A nanobody against a DUF4387 domain-containing protein from Bacillota

The nanobody covers a face of the target made of several strands, their adjoining loops and short helical stretches, where exposed hydrophobic side chains lie among charged ones. All structures and changes in binding described here are computed, not measured.

Target sequence: MRLMDYAEVIRSKNASPFITTLDIFFSDGEKYQTVRDSEAITPQAIAELYKIPLEDVLGIWFVDECLGIKISFLKPVPSDDPTCADLYGAQQSSPLFELNID

Starting nanobody sequence: QVQLQESGGGLVQAGSSLRLACAATGSGYEIILFGWYRQAPGKQRGMVAIITTRGSTRYADSVKGRFTISRDNAKNTVYLQMNSLKPEDTATYYCHADALDLESPFGDFDDYWGQGTQVTVSS

Here is the predicted structure of the unmutated complex.
């Protein structure tokens, strides 16, 4: 199943001029625990999904009390390839939707 | 809370070097990113350099190759090594930190700023 099948909310925000943050919230403790325990959300997975260096993934925080996951990474540097810049500008949370949990 | 204390500014001649330092103290926060910003009279404050907790760096084009940002995690201190200084580098330099409040992790990052240190480069 995909992350979007478990999560109640998947959103992105610009935490600062240089940092993108993704918030994932669950309405159900069992759905949250399934995603957390799957180990699908890792710095490596985020780096591959967003096509960024592993060192640009700044943190992943699992907050059990809120049934939520916070992910922060350094915004990609614009390249001479305009298609890369357009992808990240369009919708920053959408790569998470299809992440395979199972 | 995070407190930032800057040092190392001064008056130097063009071509000289300076090293700025900014020590961070406080608890209850995780600093995600440090930065140096500068503001000359009549201009907007602009980014000079940033460094993340993982060591990634970004620089303004005007300082690439001349300035180097670094950090010492043991001292919780960020540095800006400024080489080949030009009169155009004259500004108040501010230390900045983005910090995660460990008691409100889904809130926005808190911004912390130093009081600024003057760098003046004479021709």
């Amino acid at each position: 199943m995909r992350l979007m099948d478990y999560a109640e909310v998947i959103r992105s925000k610009n935490a600062s001029p240089f940092i993108t943050t993704l918030d994932i919230f669950f309405s159900d403790g069992e759905k949250y625990q399934t995603v957390r325990d799957s180990e699908a959300i890792t710095p490596q997975a985020i780096a591959e999904l967003y096509k960024i260096p592993l060192e640009d993934v700044l943190g992943i925080w699992f907050v059990d009390e809120c049934l939520g996951i916070k992910i922060s990474f350094l915004k990609p540097v614009p390249s001479d390839d305009p298609t890369c810049a357009d992808l990240y500008g369009a919708q920053q949370s959408s790569p998470l939707f299809e992440l395979n949990i199972d | 809370q995070v407190q930032l204390q800057e040092s190392g500014g001064g008056l130097v001649q063009a071509g000289s070097s300076l090293r700025l330092a900014c020590a961070a103290t406080g608890s209850g926060y995780e600093i995600i990113l440090f930065g140096w910003y500068r503001q000359a009279p009549g201009k907007q404050r602009g980014m000079v350099a940033i460094i993340t907790t993982r060591g990634s760096t970004r620089y303004a084009d005007s300082v690439k190759g001349r300035f180097t940002i670094s950090r010492d995690n043991a001292k919780n201190t960020v540095y800006l090594q400024m080489n080949s200084l030009k009169p155009e580098d004259t500004a108040t330099y501010y230390c900045h930190a983005d910090a995660l409040d460990l008691e409100s992790p889904f809130g926005d990052f808190d911004d912390y700023w130093g009081q600024g240190t003057q760098v003046t480069v004479s021709s």

Numbering runs sequentially along each chain, not by an antibody scheme. Swaps are always in the binder, and each candidate is compared with the working design, the best one so far.

(1) T52S removes a methyl group from a CDR2 threonine that rests against target L58 and L74. The swap is predicted to boost affinity and enters the working design. The serine only grazes target E55 and L58, but binder S56 gains packing against target E55 and D56, and binder L33 against target L74. Binder D98 loses its hydrogen bond to target S16. A smaller side chain may let CDR2 settle closer.

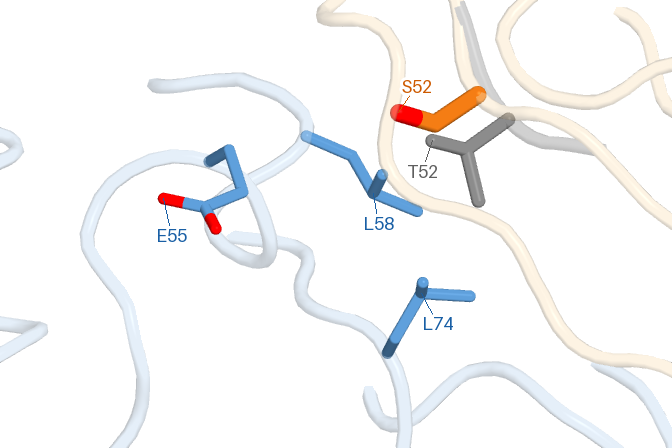
T52S beside target E55, L58 and L74, with the old side chain gray, the new one orange and target residues blue. Each close-up shows one of several predicted models, with close polar atoms joined by dashes; the description keeps to bonds found in a majority of the models.

(2) P105I replaces a CDR3 proline that contacts target V63 and hydrogen-bonds through its backbone to target K70. It produces no net change in predicted binding and is not kept. Isoleucine preserves both interactions and adds packing against target W61 and K70, which may merely offset the loss of proline's rigidity.

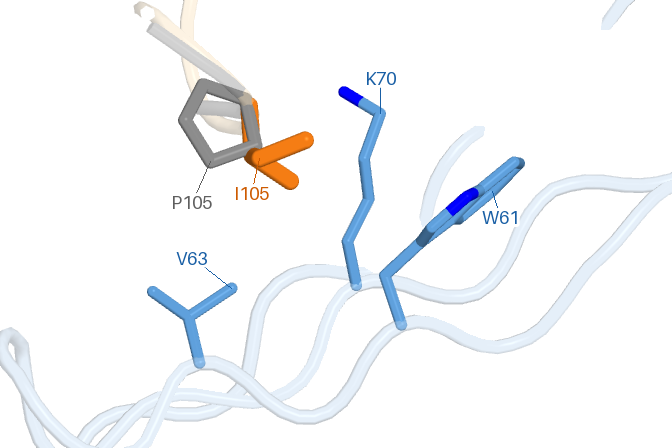
P105I with target W61, V63 and K70.

(3) L100H changes a CDR3 leucine lying against target W61 and K70. The result is weaker predicted binding, and leucine stays. Histidine packs against W61 and hydrogen-bonds to it but loses K70, while binder E30 loses its packing on W61. These losses appear to outweigh new contacts from binder G107 to target K70 and from binder F109 to target S72.

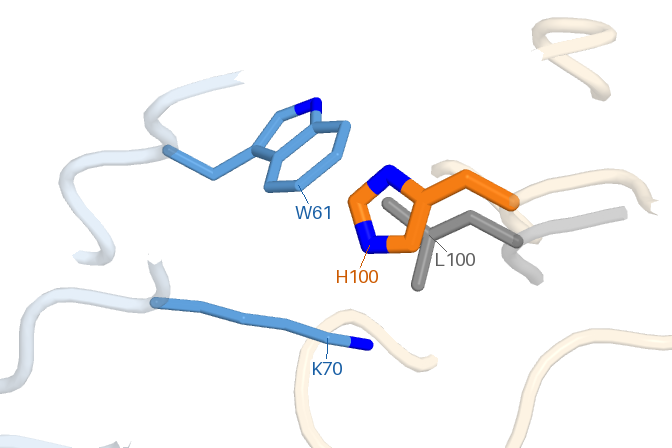
L100H with target W61 and K70.

(4) R54T/D98E alters two loops. In CDR2, R54 contacts target E55 and hydrogen-bonds to the backbone of target V57; in CDR3, D98 lies against target I19. The pair raises predicted affinity, and both swaps are carried forward. T54 and binder S56 now hydrogen-bond to the E55 backbone, the longer E98 reaches target S16, and binder L33 trades target L74 for F18. The new hydrogen bonds plausibly help, although neither swap can be credited alone.

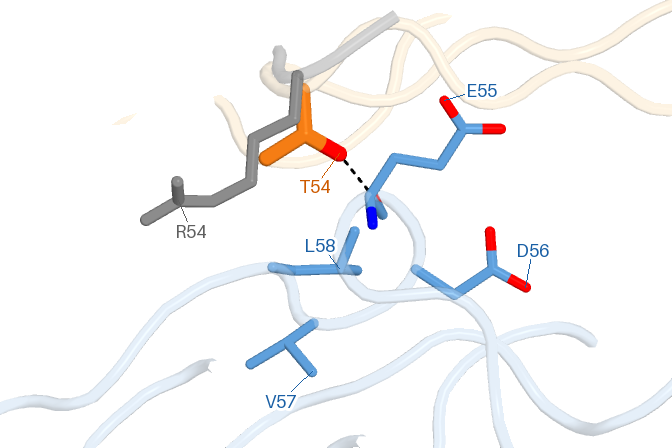
R54T with target E55, D56, V57 and L58.

(5) S52T restores the original threonine where serine makes only glancing contact with target E55, L58 and L74. Introduced into the working design, it leaves predicted binding about the same, so serine remains. Threonine again packs against L58 and L74. Serine's earlier advantage therefore seems to depend on its surroundings, and either small residue now fits.

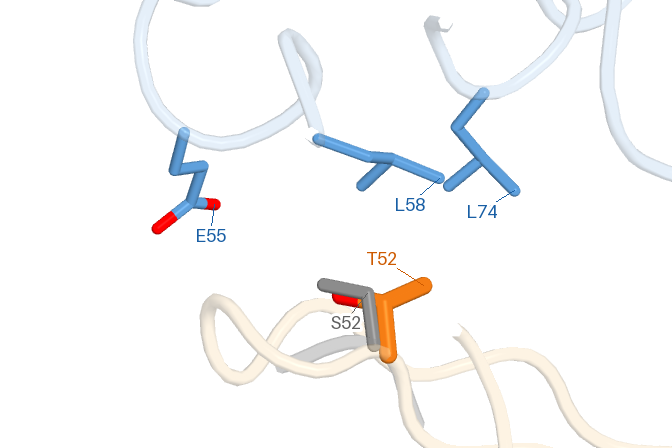
S52T with target E55, L58 and L74.

(6) L33Y/S52R/R58E/F106Q spans all three CDRs. L33 contacts target F18 and I19, and S52 lies near target L58. R58 forms a salt bridge with target D56, bonds to the K75 backbone and contacts V77. F106 bonds through its backbone to target K13 and nestles among D23, F25, V63, C66, G68, I69 and K70. Predicted binding is far weaker, and the candidate is dropped. No reliable bound arrangement emerges. Placing an acid beside target D56 and removing the phenyl ring from a largely hydrophobic pocket are both plausible causes, but the four effects cannot be separated.

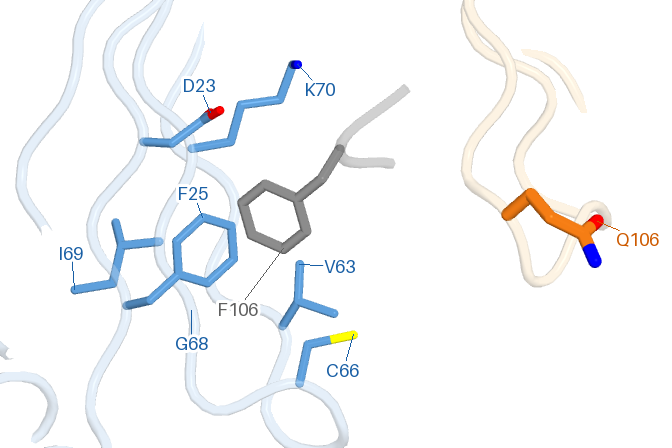
F106Q overlaid on the working design's pose, with target D23, F25, V63, C66, G68, I69 and K70.

(7) In E30D/I50L/R58K/F109T, the outgoing E30 bonds to and packs against target W61, and I50 contacts target F18. R58 holds target D56, K75 and V77, while F109 lies against target A15, I19 and K70. The combination severely compromises predicted affinity and is discarded. L50 retains F18, but D30, K58 and T109 barely reach the target. Several contacts fade together, suggesting that even the conservative swaps sacrifice useful reach or bonding geometry.

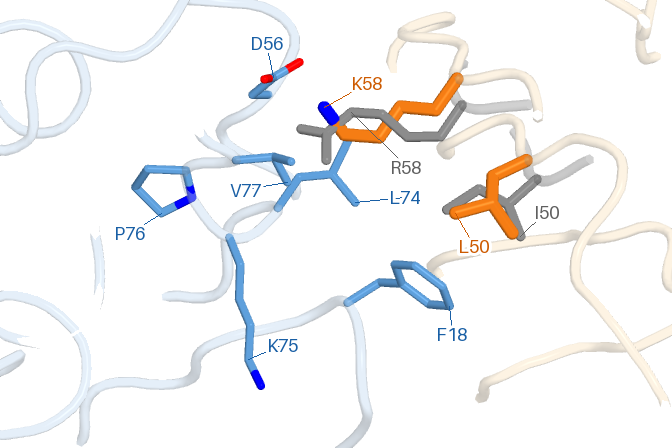
R58K and I50L with target F18, D56, L74, K75 and V77.

(8) S52R, now alone, puts a long cationic side chain where serine skims target E55, L58 and L74. It produces a large loss in predicted binding and is rejected. The model finds no convincing pose. Despite the acidic target residues nearby, the space probably cannot hold arginine, and this swap could by itself account for the outcome of candidate 6.

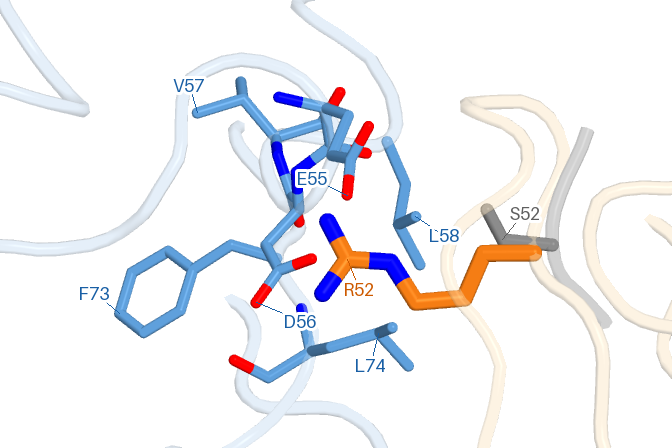
S52R overlaid on the working design's pose, with target E55, D56, V57, L58, F73 and L74.

(9) E30L/T53N/L100Q/P105I replaces E30, which bonds to target W61, and T53, which brushes target L58. It also replaces L100, against target W61 and K70, and P105, against target V63 and K70. The result is tighter predicted binding, and all four swaps join the working design. N53 hydrogen-bonds to the L58 backbone, Q100 keeps W61 while hydrogen-bonding to K70, and I105 spans W61, V63 and K70. Binder G107 adds a backbone bond to K70, whereas L30 hardly meets W61. The added hydrogen bonds may explain the gain, but individual contributions are unresolved, and P105I alone was neutral earlier.

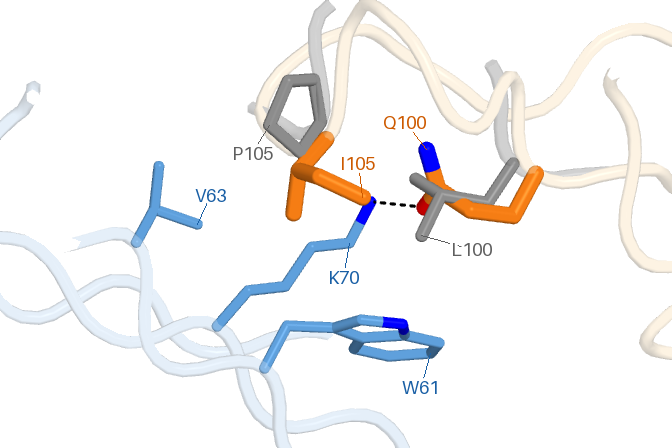
P105I and L100Q with target W61, V63 and K70.

(10) T54E/G107A changes a threonine that bonds to the target E55 backbone and contacts E55 and L58, along with the glycine that bonds to target K70. The pair lowers predicted affinity and is set aside. E54 retains only L58, and A107 loses the bond. Binder F106 also loses its bond to target K13, and binder F109 its contact with K70. Repulsion from target E55, distortion of CDR3 by the added methyl group, or both could be responsible.

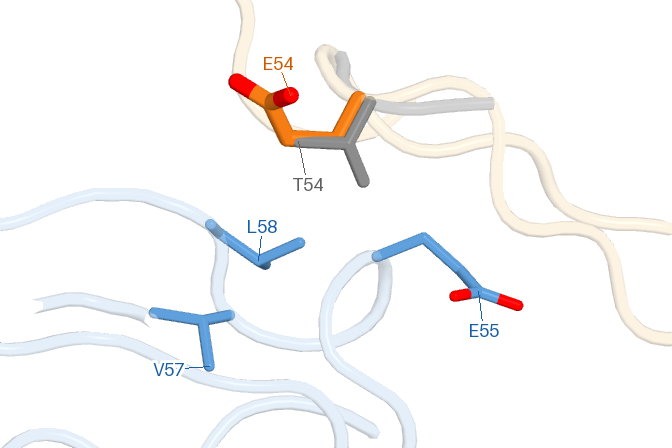
T54E with target E55, V57 and L58.

(11) L33V/D108Y replaces the CDR1 leucine against target F18 and I19 and the CDR3 aspartate paired with target K13. Together the swaps produce a loss in predicted binding, and neither is retained. The shorter valine reaches only I19. Tyrosine packs against target K13 and A15 but cannot form the salt bridge, and binder F109 loses A15. The new packing apparently does not repay these losses.

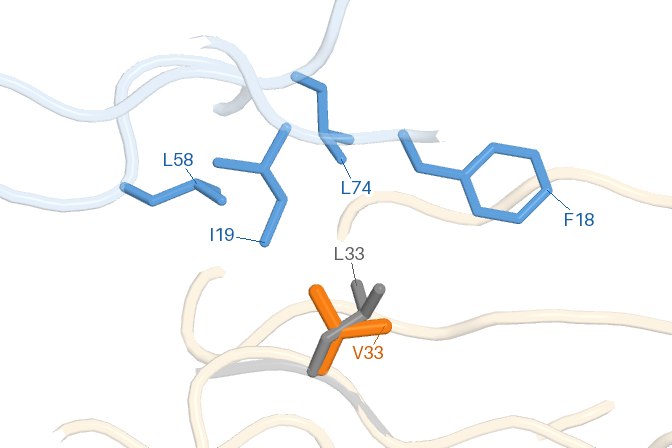
L33V with target F18, I19, L58 and L74.

(12) L33F enlarges the same leucine, which touches target F18 and I19. Predicted binding is much weaker, so leucine stays. Phenylalanine keeps I19 and reaches target L58 and L74, but it loses F18, and binder T54 loses L58. The ring may wedge against the target and displace CDR2, so that touching more residues brings a poorer fit.

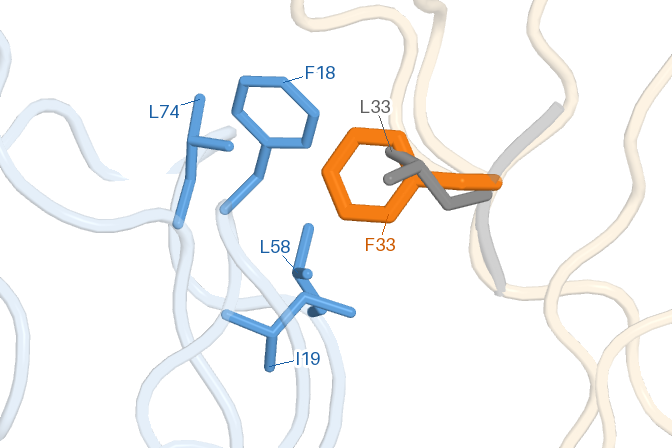
L33F with target F18, I19, L58 and L74.

(13) R58H replaces the CDR2 arginine that pairs with target D56, bonds to the K75 backbone and lies against L74 and V77. The swap compromises predicted affinity and is not adopted. Histidine keeps only a faint contact with L74. Shorter and mostly uncharged, it probably cannot bridge these sites as arginine does.

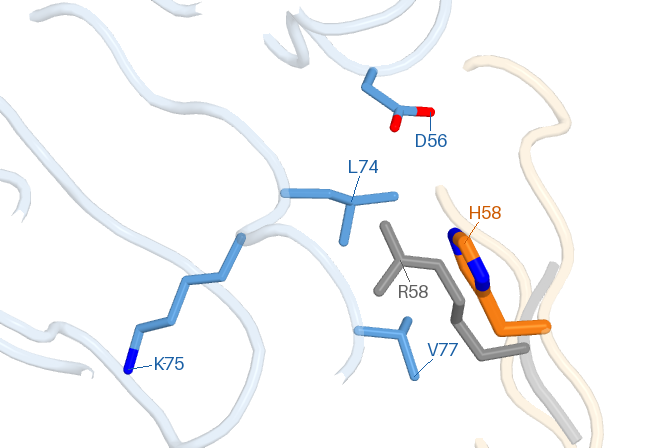
R58H with target D56, L74, K75 and V77.

(14) Q100D/G107D/D108L/F109G reworks CDR3. Q100 contacts target W61, Q100 and G107 bond to target K70, D108 pairs with target K13, and F109 covers target A15, I19 and K70. The set produces a large loss in predicted binding and is abandoned. D100 forms a salt bridge with K70 but loses W61, D107 and L108 only graze K13, and G109 makes no lasting contact. One new charge pair seems unable to replace so much packing and bonding.

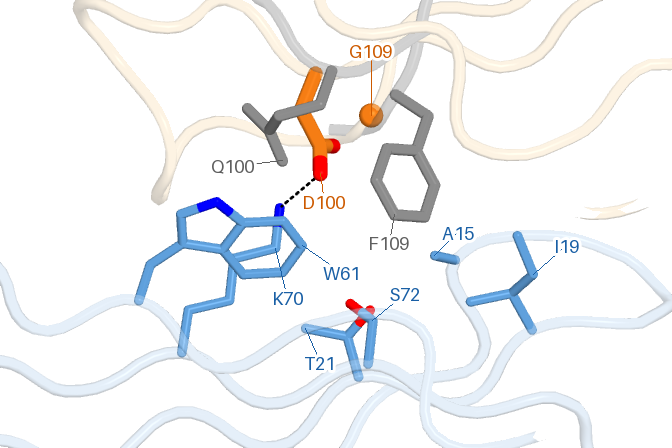
F109G and Q100D with target A15, I19, T21, W61, K70 and S72.

(15) L33W/N53Y/S56K/D108W enlarges four residues. L33 contacts target F18 and I19, N53 bonds to the target L58 backbone, S56 bonds to target E55 and D56, and D108 pairs with target K13. The result is far weaker predicted binding, and the working design stands. No dependable complex is obtained. Crowding is a reasonable explanation, consistent with L33F, although no single swap is isolated.

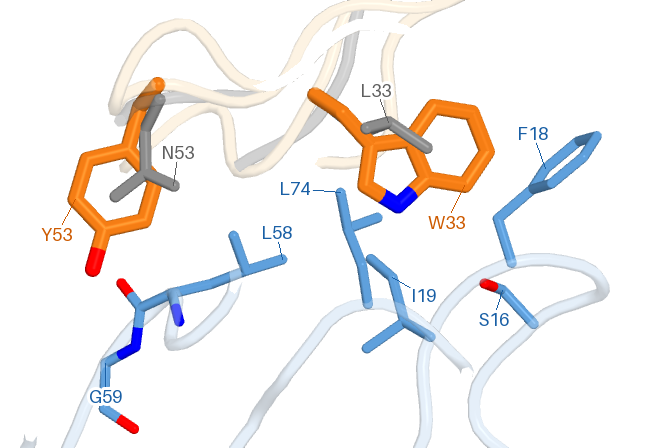
L33W and N53Y overlaid on the working design's pose, with target S16, F18, I19, L58, G59 and L74.

(16) E98D/F109L shortens the glutamate bonded to target S16 and replaces the ring lying against target A15, I19 and K70. The pair leaves predicted affinity essentially intact and is not carried forward. D98 keeps the S16 bond and adds I19, while L109 retains A15 and I19 but loses K70. Binder F106 loses its bond to target K13. Preserving an acid and a sizeable hydrophobic group appears sufficient here.

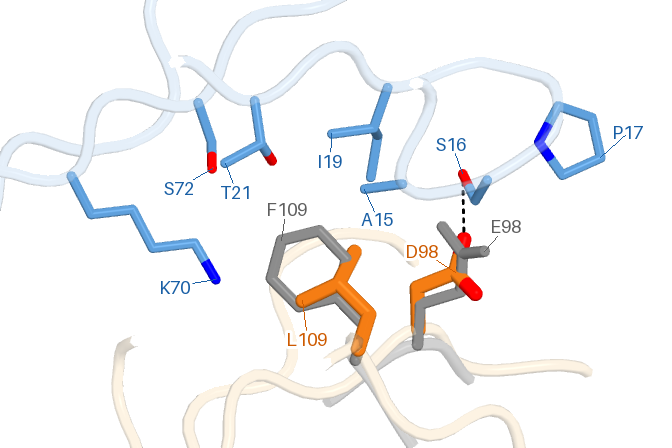
F109L and E98D with target A15, S16, I19 and K70.

The best design overall is candidate 9, which differs from the start by E30L/T52S/T53N/R54T/D98E/L100Q/P105I. It is predicted to bind far better than the starting nanobody, and its interface is modelled with confidence.

Final nanobody sequence: QVQLQESGGGLVQAGSSLRLACAATGSGYLIILFGWYRQAPGKQRGMVAIISNTGSTRYADSVKGRFTISRDNAKNTVYLQMNSLKPEDTATYYCHAEAQDLESIFGDFDDYWGQGTQVTVSS

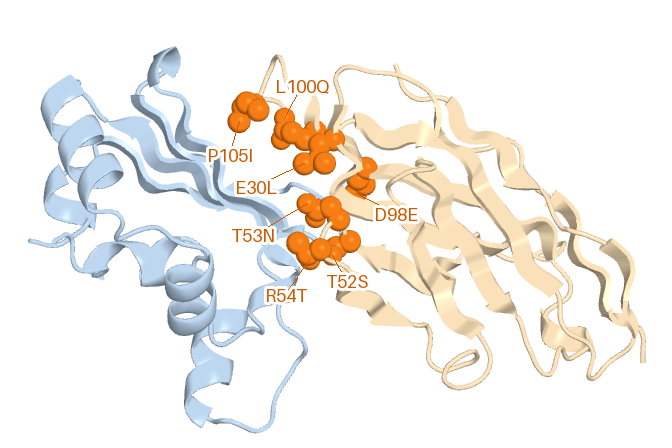
The final complex, with the target pale blue, the binder pale orange and side chains that differ from the start shown as orange spheres.

For this target, the predictions favor a hydrophobic CDR3 core edged with polar contacts. Binder F106 fills the pocket around target F25, V63 and I69, although it is never changed alone. Isoleucine or proline suits binder position 105, and a large hydrophobic residue at 109 covers target A15 and I19. Around these, the favored arrangement has Q100 and G107 bonding to target K70, D108 paired with target K13, and an acid at 98 reaching target S16.

Elsewhere, the predictions favor leucine at binder position 33, which joins binder M47 and I50 against target F18. CDR2 does best with a small residue at 52, compact hydrogen-bonding residues at 53, 54 and 56 along target E55 to L58, and arginine at 58 spanning target D56 and K75. The changes to avoid are bulk at 33 or 52, histidine at 58 or 100, and combinations that give up the existing salt bridges or strip hydrophobic bulk from CDR3.